Side-chain chemistry at the edge of a thioesterase β-sheet

An exposed β-strand offers backbone hydrogen bonds that almost any sequence can satisfy, so the chemical problem for a binder is to distinguish that strand through the side chains around it. The site studied here, on a thioesterase from Halioglobus, combined such a strand with a neighbouring helix and loop, mixing charged and nonpolar surface. All structures and binding outcomes described are computer predictions, not measurements.

Target sequence: MKQKDENTQRKHIDLPESFFFSTEYEVLYSDVNSANHLGADRVLPIAMEAQLRFIKRLGYTDAMAFEDAGLIMAHSEVQYLSEAKYGEKLLIELTPSNLGRKSFNLVYRIQNLTQDRELARVVTTLLFFDYQASCVIEVPETFRDRIAKVQASNRC

Starting sequence of the 66-residue minibinder: GLTAYMSVDRAFDEAEGRVVSVIAELTVYDDDDNEVWSARKTADHLDRRDDPGYVARQLQRDIFAN

The two are predicted to dock like this:
């Protein structure tokens, strides 16, 4: 029997102590395959829907273009833990983390409320991209300020 | 049951101001956390007409189809 030292390094996504934002999502017909299972390839797009709702929660009217820029994804990780079927209700919890000079992460927990099971975990690494200048820019201070303002209101 | 872990990296070329390659990797684990399957797919030499998000989704679909 081979040693399990490679298996002890199983990749996983660690969750934060709390989540900044949550939203519900009902599994659509377009999300499932012919066997009525949520396609694994649908998990990240569903997380992206929650990202757009989060951006709107920060007060932006356009979640696709804000701060004179857009977001580009440099990295994503998805941990698939269980399944979902058409019409099942999901709870998507997310929080920003690792707000650095040029990048930040969003960490997600997706729970299947109908089956009372954890569906998936997601991490994305995001950059602000100035389409006019065609370059990555630093994370805007206004974006940081909006996050801090909402976080302060949540601590109560 | 089986669980899985997918990572996707997008290589950004600062001189060109765009993503030039996408790498997707899937690892599947059994109930004892042993790796039982893995796959990796790459799209290289993306040009200005390529949408990196679309490319990444296609790579993921290709991996899951196997």
């Amino acid at each position: 029997m081979k040693q399990k030292d490679e298996n002890t390094q199983r990749k996983h996504i660690d969750l934060p102590e709390s989540f900044f934002f949550s939203t519900e999502y009902e599994v659509l017909y377009s999300d499932v395959n012919s066997a009525n299972h949520l396609g694994a390839d649908r998990v990240l797009p569903i997380a992206m829907e929650a990202q757009l709702r989060f951006i709107k929660r920060l007060g932006y009217t356009d979640a696709m273009a804000f701060e004179d820029a857009g977001l580009i994804m440099a990295h994503s990780e998805v941990q698939y833990l269980s399944e979902a079927k058409y019409g099942e209700k999901l709870l998507i919890e997310l929080t920003p983390s690792n707000l650095g000079r040029k990048s930040f992460n969003l960490v997600y927990r997706i729970q299947n409320l109908t089956q009372d099971r954890e569906l998936a975990r997601v991490v994305t690494t995001l950059l602000f991209f100035d389409y006019q200048a065609s370059c990555v820019i630093e994370v805007p201070e206004t974006f940081r300020d909006r996050i801090a303002k909402v976080q302060a209101s949540n601590r109560c | 049951g089986l669980t899985a872990y997918m990572s996707v990296d997008r290589a950004f070329d600062e001189a060109e101001g765009r993503v030039v390659s996408v790498i997707a990797e899937l690892t599947v684990y059994d109930d004892d956390d042993n790796e039982v399957w893995s796959a990796r797919k790459t799209a290289d030499h993306l040009d200005r007409r390529d949408d990196p998000g679309y490319v990444a989704r296609q790579l993921q679909r290709d991996i899951f189809a196997n």

The binder's first strand paired with the target strand from A74 to Y80, while its helix lay near target A40 and D41. Each round altered the best design so far, the incumbent, which stayed in place unless a variant bettered it.

Round 1 tested Y5K+R10M in the first strand. Binder Y5 had touched target K11 and hydrogen-bonded to E77, while binder R10 lay against target M73 and A74. The model indicated essentially unaltered binding. K5 formed a salt bridge with E77, and M10 kept the backbone bond to A74 but lost the side-chain packing. Gains and losses may have cancelled.

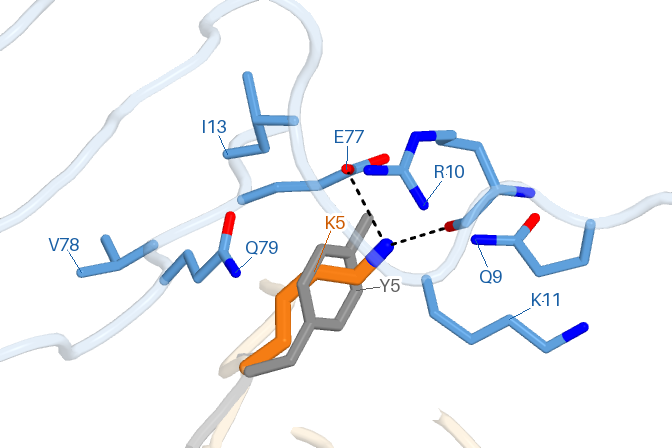
Y5K near target K11, E77 and Q79, with the old side chain gray, the new one orange and target residues blue. Each close-up shows one of several predicted models, with close polar atoms joined by dashes; the text goes by what most predictions agree on, which may be fewer bonds.

Round 2 introduced Y5F, removing the hydroxyl from the ring beside target K11 and E77. This was expected to strengthen the complex, and the variant became the incumbent. F5 gave up the hydrogen bond but contacted target K11, H12, I13, E77 and Q79. Broader packing, including against the aliphatic parts of polar side chains, apparently outweighed the lost bond.

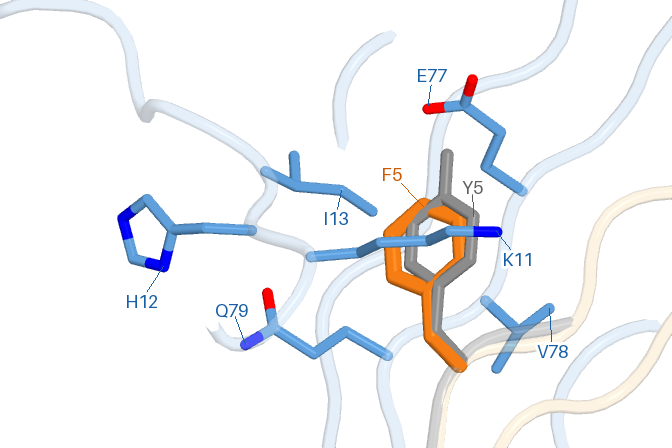
Y5F among target K11, H12, I13, E77 and Q79.

Round 3 combined A4G+F12T+F64G. Binder A4 had touched target Y80; F12 had covered target I72, F129 and V136; and F64, on the helix, had met target A40, D41 and Y80. Predicted binding fell below the incumbent's. G4 kept only its backbone bond, T12 reached only I72, and G64 made no lasting contact. Lost nonpolar surface was the likely cause, although no single change could be blamed.

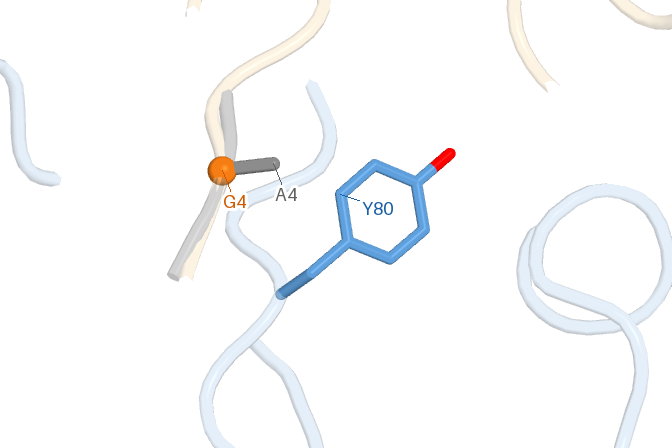
A4G beside target Y80.

In round 4, A4W enlarged the small side chain next to target Y80. Modelled binding was about the same. W4 reached target A40, V78 and Y80, but binder M6 and F64 lost their contacts with Y80, suggesting that the indole merely displaced existing packing.

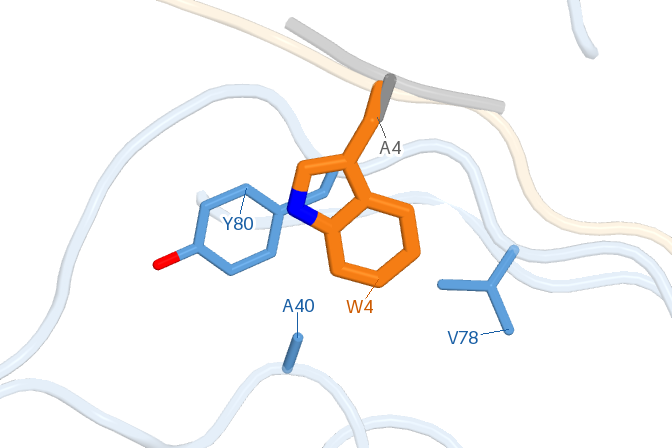
A4W with target A40, V78 and Y80.

Round 5 tested A4L+R10L. Binder A4 adjoined target Y80, and binder R10 lay along target M73 and A74, also hydrogen-bonding to the M73 backbone. The pair was expected to weaken the complex greatly. L4 preserved the alanine's contacts, whereas L10 retained A74 but lost M73. Branched leucine may have fitted poorly there, but the two changes were not separated.

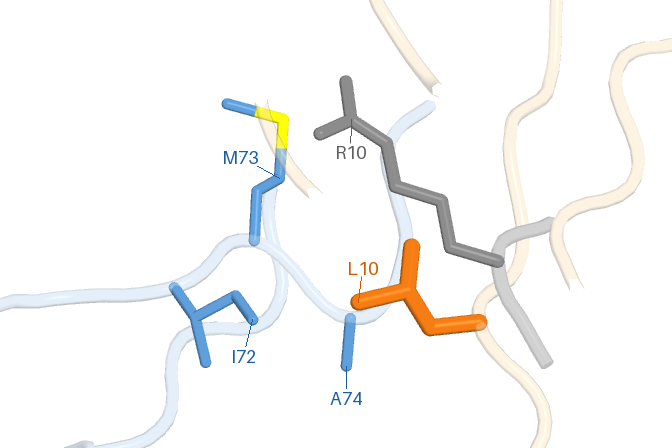
R10L near target I72, M73 and A74.

Round 6 examined R10P+F64W, replacing the arginine on target M73 and A74 and the phenylalanine on target A40, D41 and Y80. The computed result was near parity with the incumbent. Proline, lacking an amide hydrogen, lost the backbone bond to A74 and only grazed the strand, while W64 kept A40 and Y80. New contacts, including binder E14 with target S134, may have compensated.

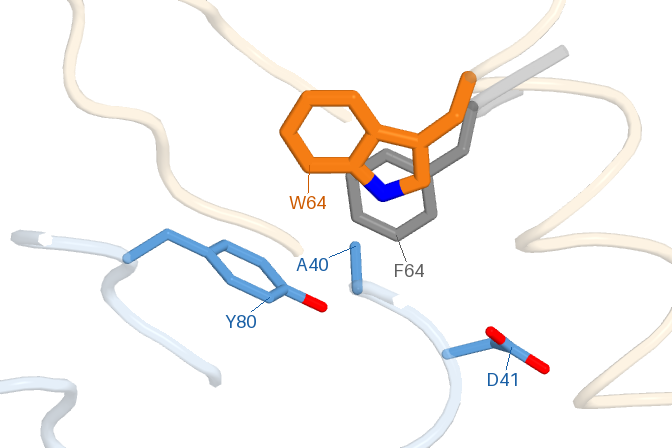
F64W with target A40, D41 and Y80.

Round 7 paired A4G+R61W, at binder positions touching target Y80 and D41, respectively. The model showed little difference in binding. G4 retained its backbone bond and W61 still rested on D41. Neither original side chain appeared essential, which pointed to F12T or F64G as the likelier source of the loss in round 3.

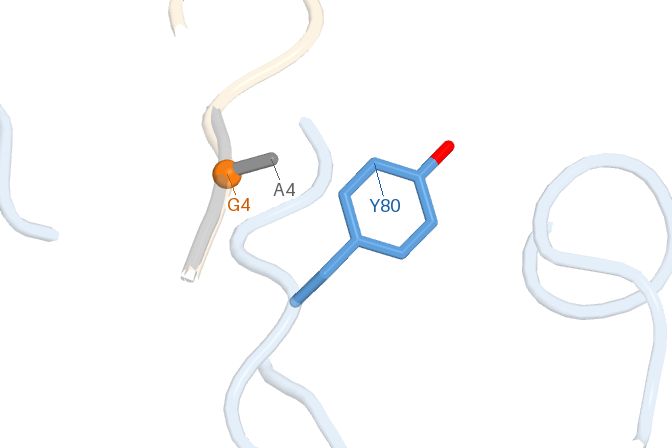
A4G next to target Y80.

In round 8, Y29I replaced a second-strand tyrosine that touched target R10 and hydrogen-bonded to the backbone of target K11. The complex was expected to remain about as stable. I29 rested against K11, and binder D33 lost its salt bridge to target R10, so these peripheral polar contacts seemed dispensable.

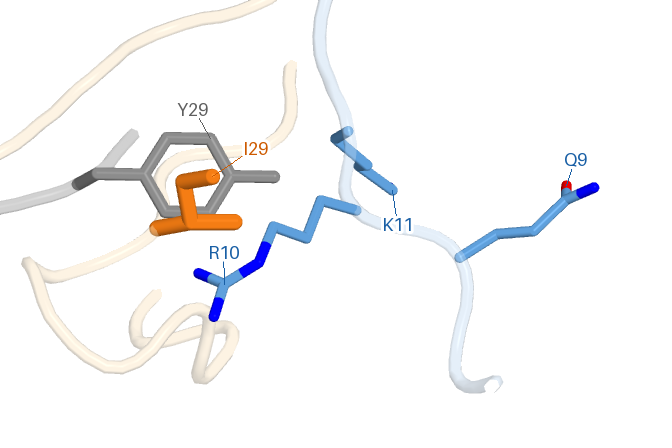
Y29I near target Q9, R10 and K11.

Round 9 tested G17Q+G53N+R57L. Binder G17 had only brushed target F129 and S134, G53 had no lasting contact, and R57 formed a salt bridge with target D41 while lying near the like charge of target R42. The prediction was a gain, and all three changes were carried forward. Q17 contacted target C135 and hydrogen-bonded to the V136 backbone, N53 remained unengaged, and L57 only skimmed D41 and P45. The new bond and relief of repulsion were both plausible contributors.

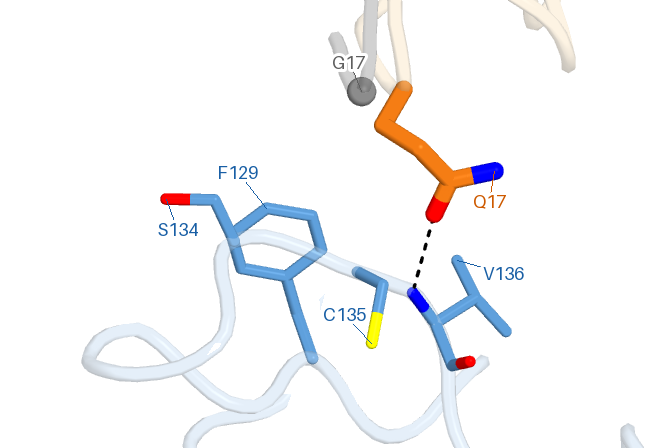
G17Q with target F129, S134, C135 and V136.

Round 10 introduced L26Q at a second-strand position with no lasting target contact. Modelled binding was practically unaltered. Q26 made no such contact either, consistent with a position outside the interface.

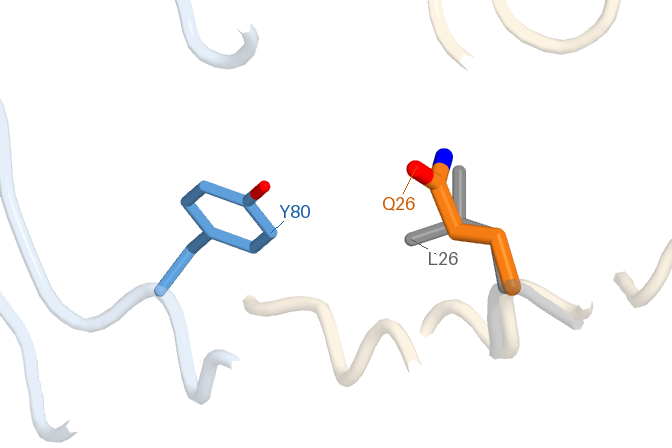
L26Q, with target Y80 also drawn.

In round 11, R10E reversed the charge of the binder side chain lying on target M73 and A74. This was expected to weaken the complex. E10 kept its backbone bond and contact with A74 but lost M73. A shorter, acidic side chain probably suited this nonpolar patch less than arginine's long aliphatic stem.

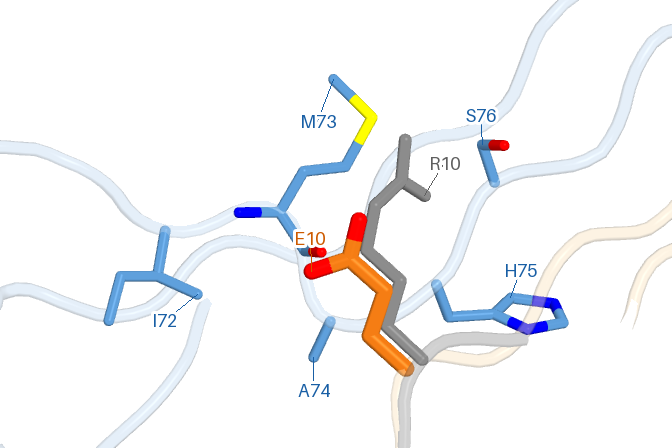
R10E beside target I72, M73, A74, H75 and S76.

Round 12 examined V8H, where the valine's backbone hydrogen-bonded to target H75 and S76. The computed result was a large loss. H8 kept both bonds and added another to S76, so the contacts did not explain the outcome. A bulky polar ring may have been hard to accommodate in place of a good strand-forming residue.

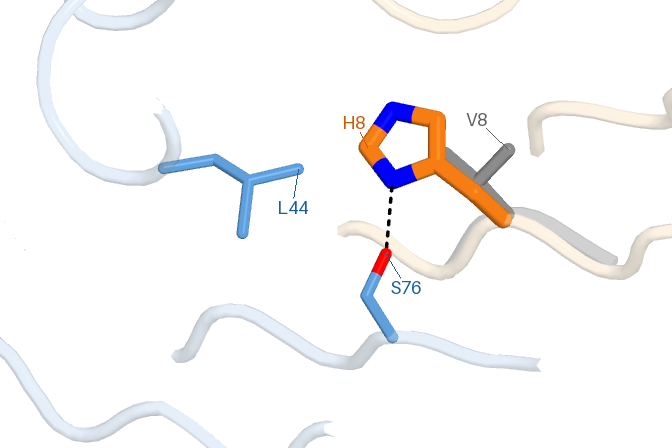
V8H with target L44 and S76.

Round 13 combined R10M+Q60N. Binder R10 lay on target M73 and A74, while Q60, on the helix, had no lasting contact. The model indicated greatly improved binding, and this variant became the incumbent. M10 covered target I72, M73 and A74, and N60 touched target D41 and hydrogen-bonded to its backbone. Binder P52 and N53 also engaged target I72 and L71, respectively, suggesting that the helix had settled closer. R10M had brought no gain alongside Y5K in round 1, so its benefit may have depended on context, and neither change could be credited alone.

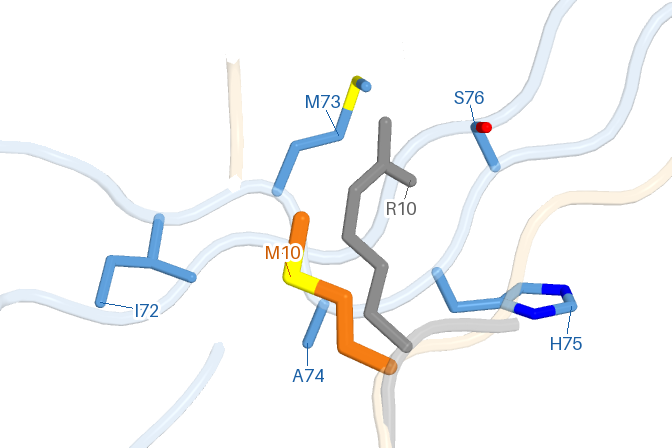
R10M along target I72, M73, A74, H75 and S76.

In round 14, L57V shortened a helix side chain that by then lay against target L44, P45 and M48. The complex was expected to weaken. V57 reached only M48, suggesting that leucine's length was needed to span this hydrophobic patch.

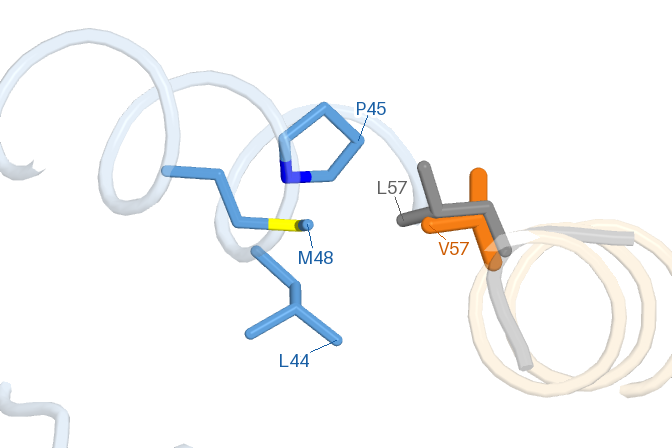
L57V facing target L44, P45 and M48.

Round 15 tested V8A+L57M+F64L. Binder V8 paired with target S76, L57 covered target L44, P45 and M48, and F64 met target A40, D41 and Y80. Predicted binding fell far below the incumbent's. A8 kept the strand pairing, but M57 touched only M48, L64 lost Y80, and binder N60 let go of D41. The helix had probably lost its close fit, though each change's share was unresolved.

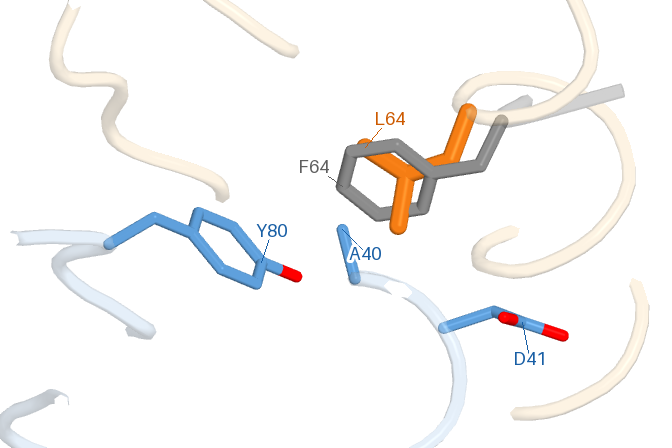
F64L with target A40, D41 and Y80.

Round 16 introduced N60H in place of the asparagine bonded to the backbone of target D41. The model showed severely impaired binding. H60 retained that bond and added contact with target L44 and a hydrogen bond to Y80, while binder M6 lost target V78. The contacts hardly accounted for so large a loss, although the ring may have crowded the site.

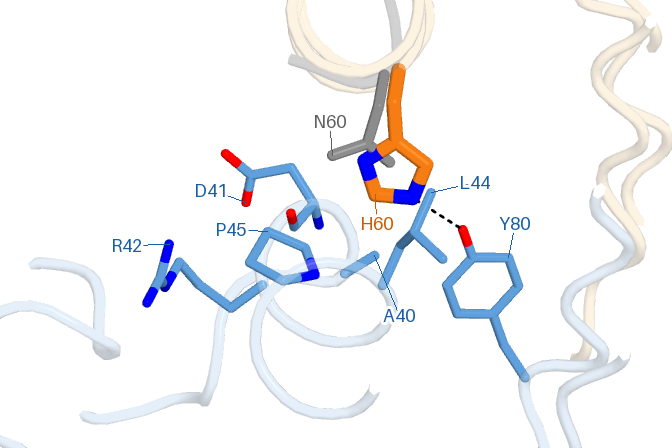
N60H among target A40, D41, R42, L44, P45 and Y80.

In round 17, D33E lengthened the binder loop residue that formed a salt bridge with target R10. The complex was expected to be essentially unchanged. E33 kept the same interaction, presumably because the flexible arginine could accommodate either acid.

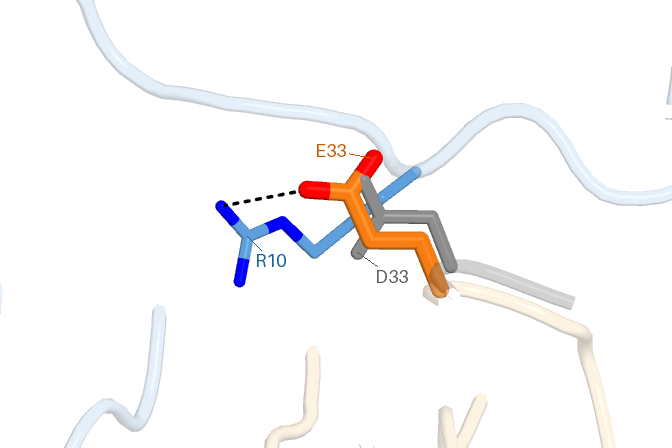
D33E beside target R10.

Round 18 examined M6F+N60D. Binder M6 lay against target V78 and Y80, and N60 bonded to the backbone of target D41. The computed result was a large loss. F6 kept the methionine's contacts, while D60 lost the hydrogen bond. Aspartate lacks the amide donor and placed a negative charge beside D41, a likely penalty, although M6F may also have contributed.

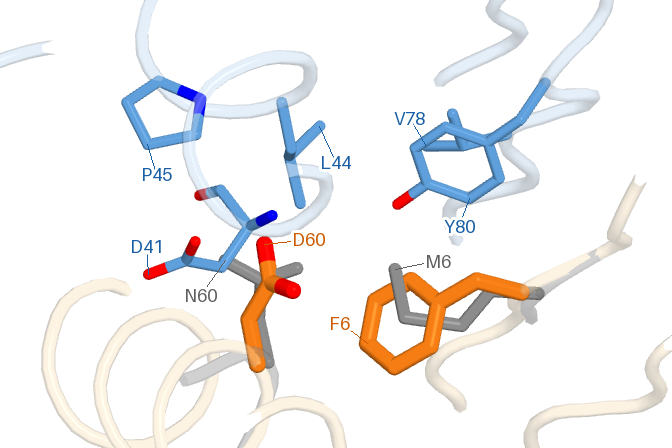
M6F+N60D with target D41, L44, P45, V78 and Y80.

The best design overall was the incumbent from round 13, carrying Y5F+R10M+G17Q+G53N+R57L+Q60N. It was predicted to bind far better than the starting design, with a confidently modelled interface.

Final sequence: GLTAFMSVDMAFDEAEQRVVSVIAELTVYDDDDNEVWSARKTADHLDRRDDPNYVALQLNRDIFAN

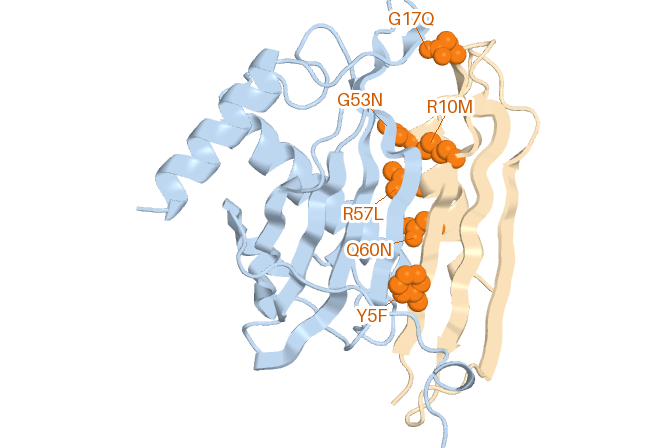
The final complex, with the target pale blue, the binder pale orange and side chains differing from the start as orange spheres.

The predictions favored a binder that paired with target A74, S76, V78 and Y80 through positions 10, 8, 6 and 4 and surrounded that pairing with well-fitted side chains. On the strand, they preferred phenylalanine at binder position 5 and valine over histidine at 8. The best design also placed M6 on target V78 and Y80, M10 on I72 to A74, F12 on F129 and V136, and Q17 against the V136 backbone, although these choices were tested only in combination.

On the binder helix, the predictions favored leucine at 57 to span target L44, P45 and M48, a small neutral amide at 60 for the D41 backbone, and probably an aromatic ring at 64 near Y80. Binder positions 4, 26, 29, 33 and 61 appeared more tolerant. The model argued against histidine at 8 or 60, an acid at 10 and probably at 60, and shrinking the nonpolar anchors; added hydrogen bonds did not by themselves improve predicted binding.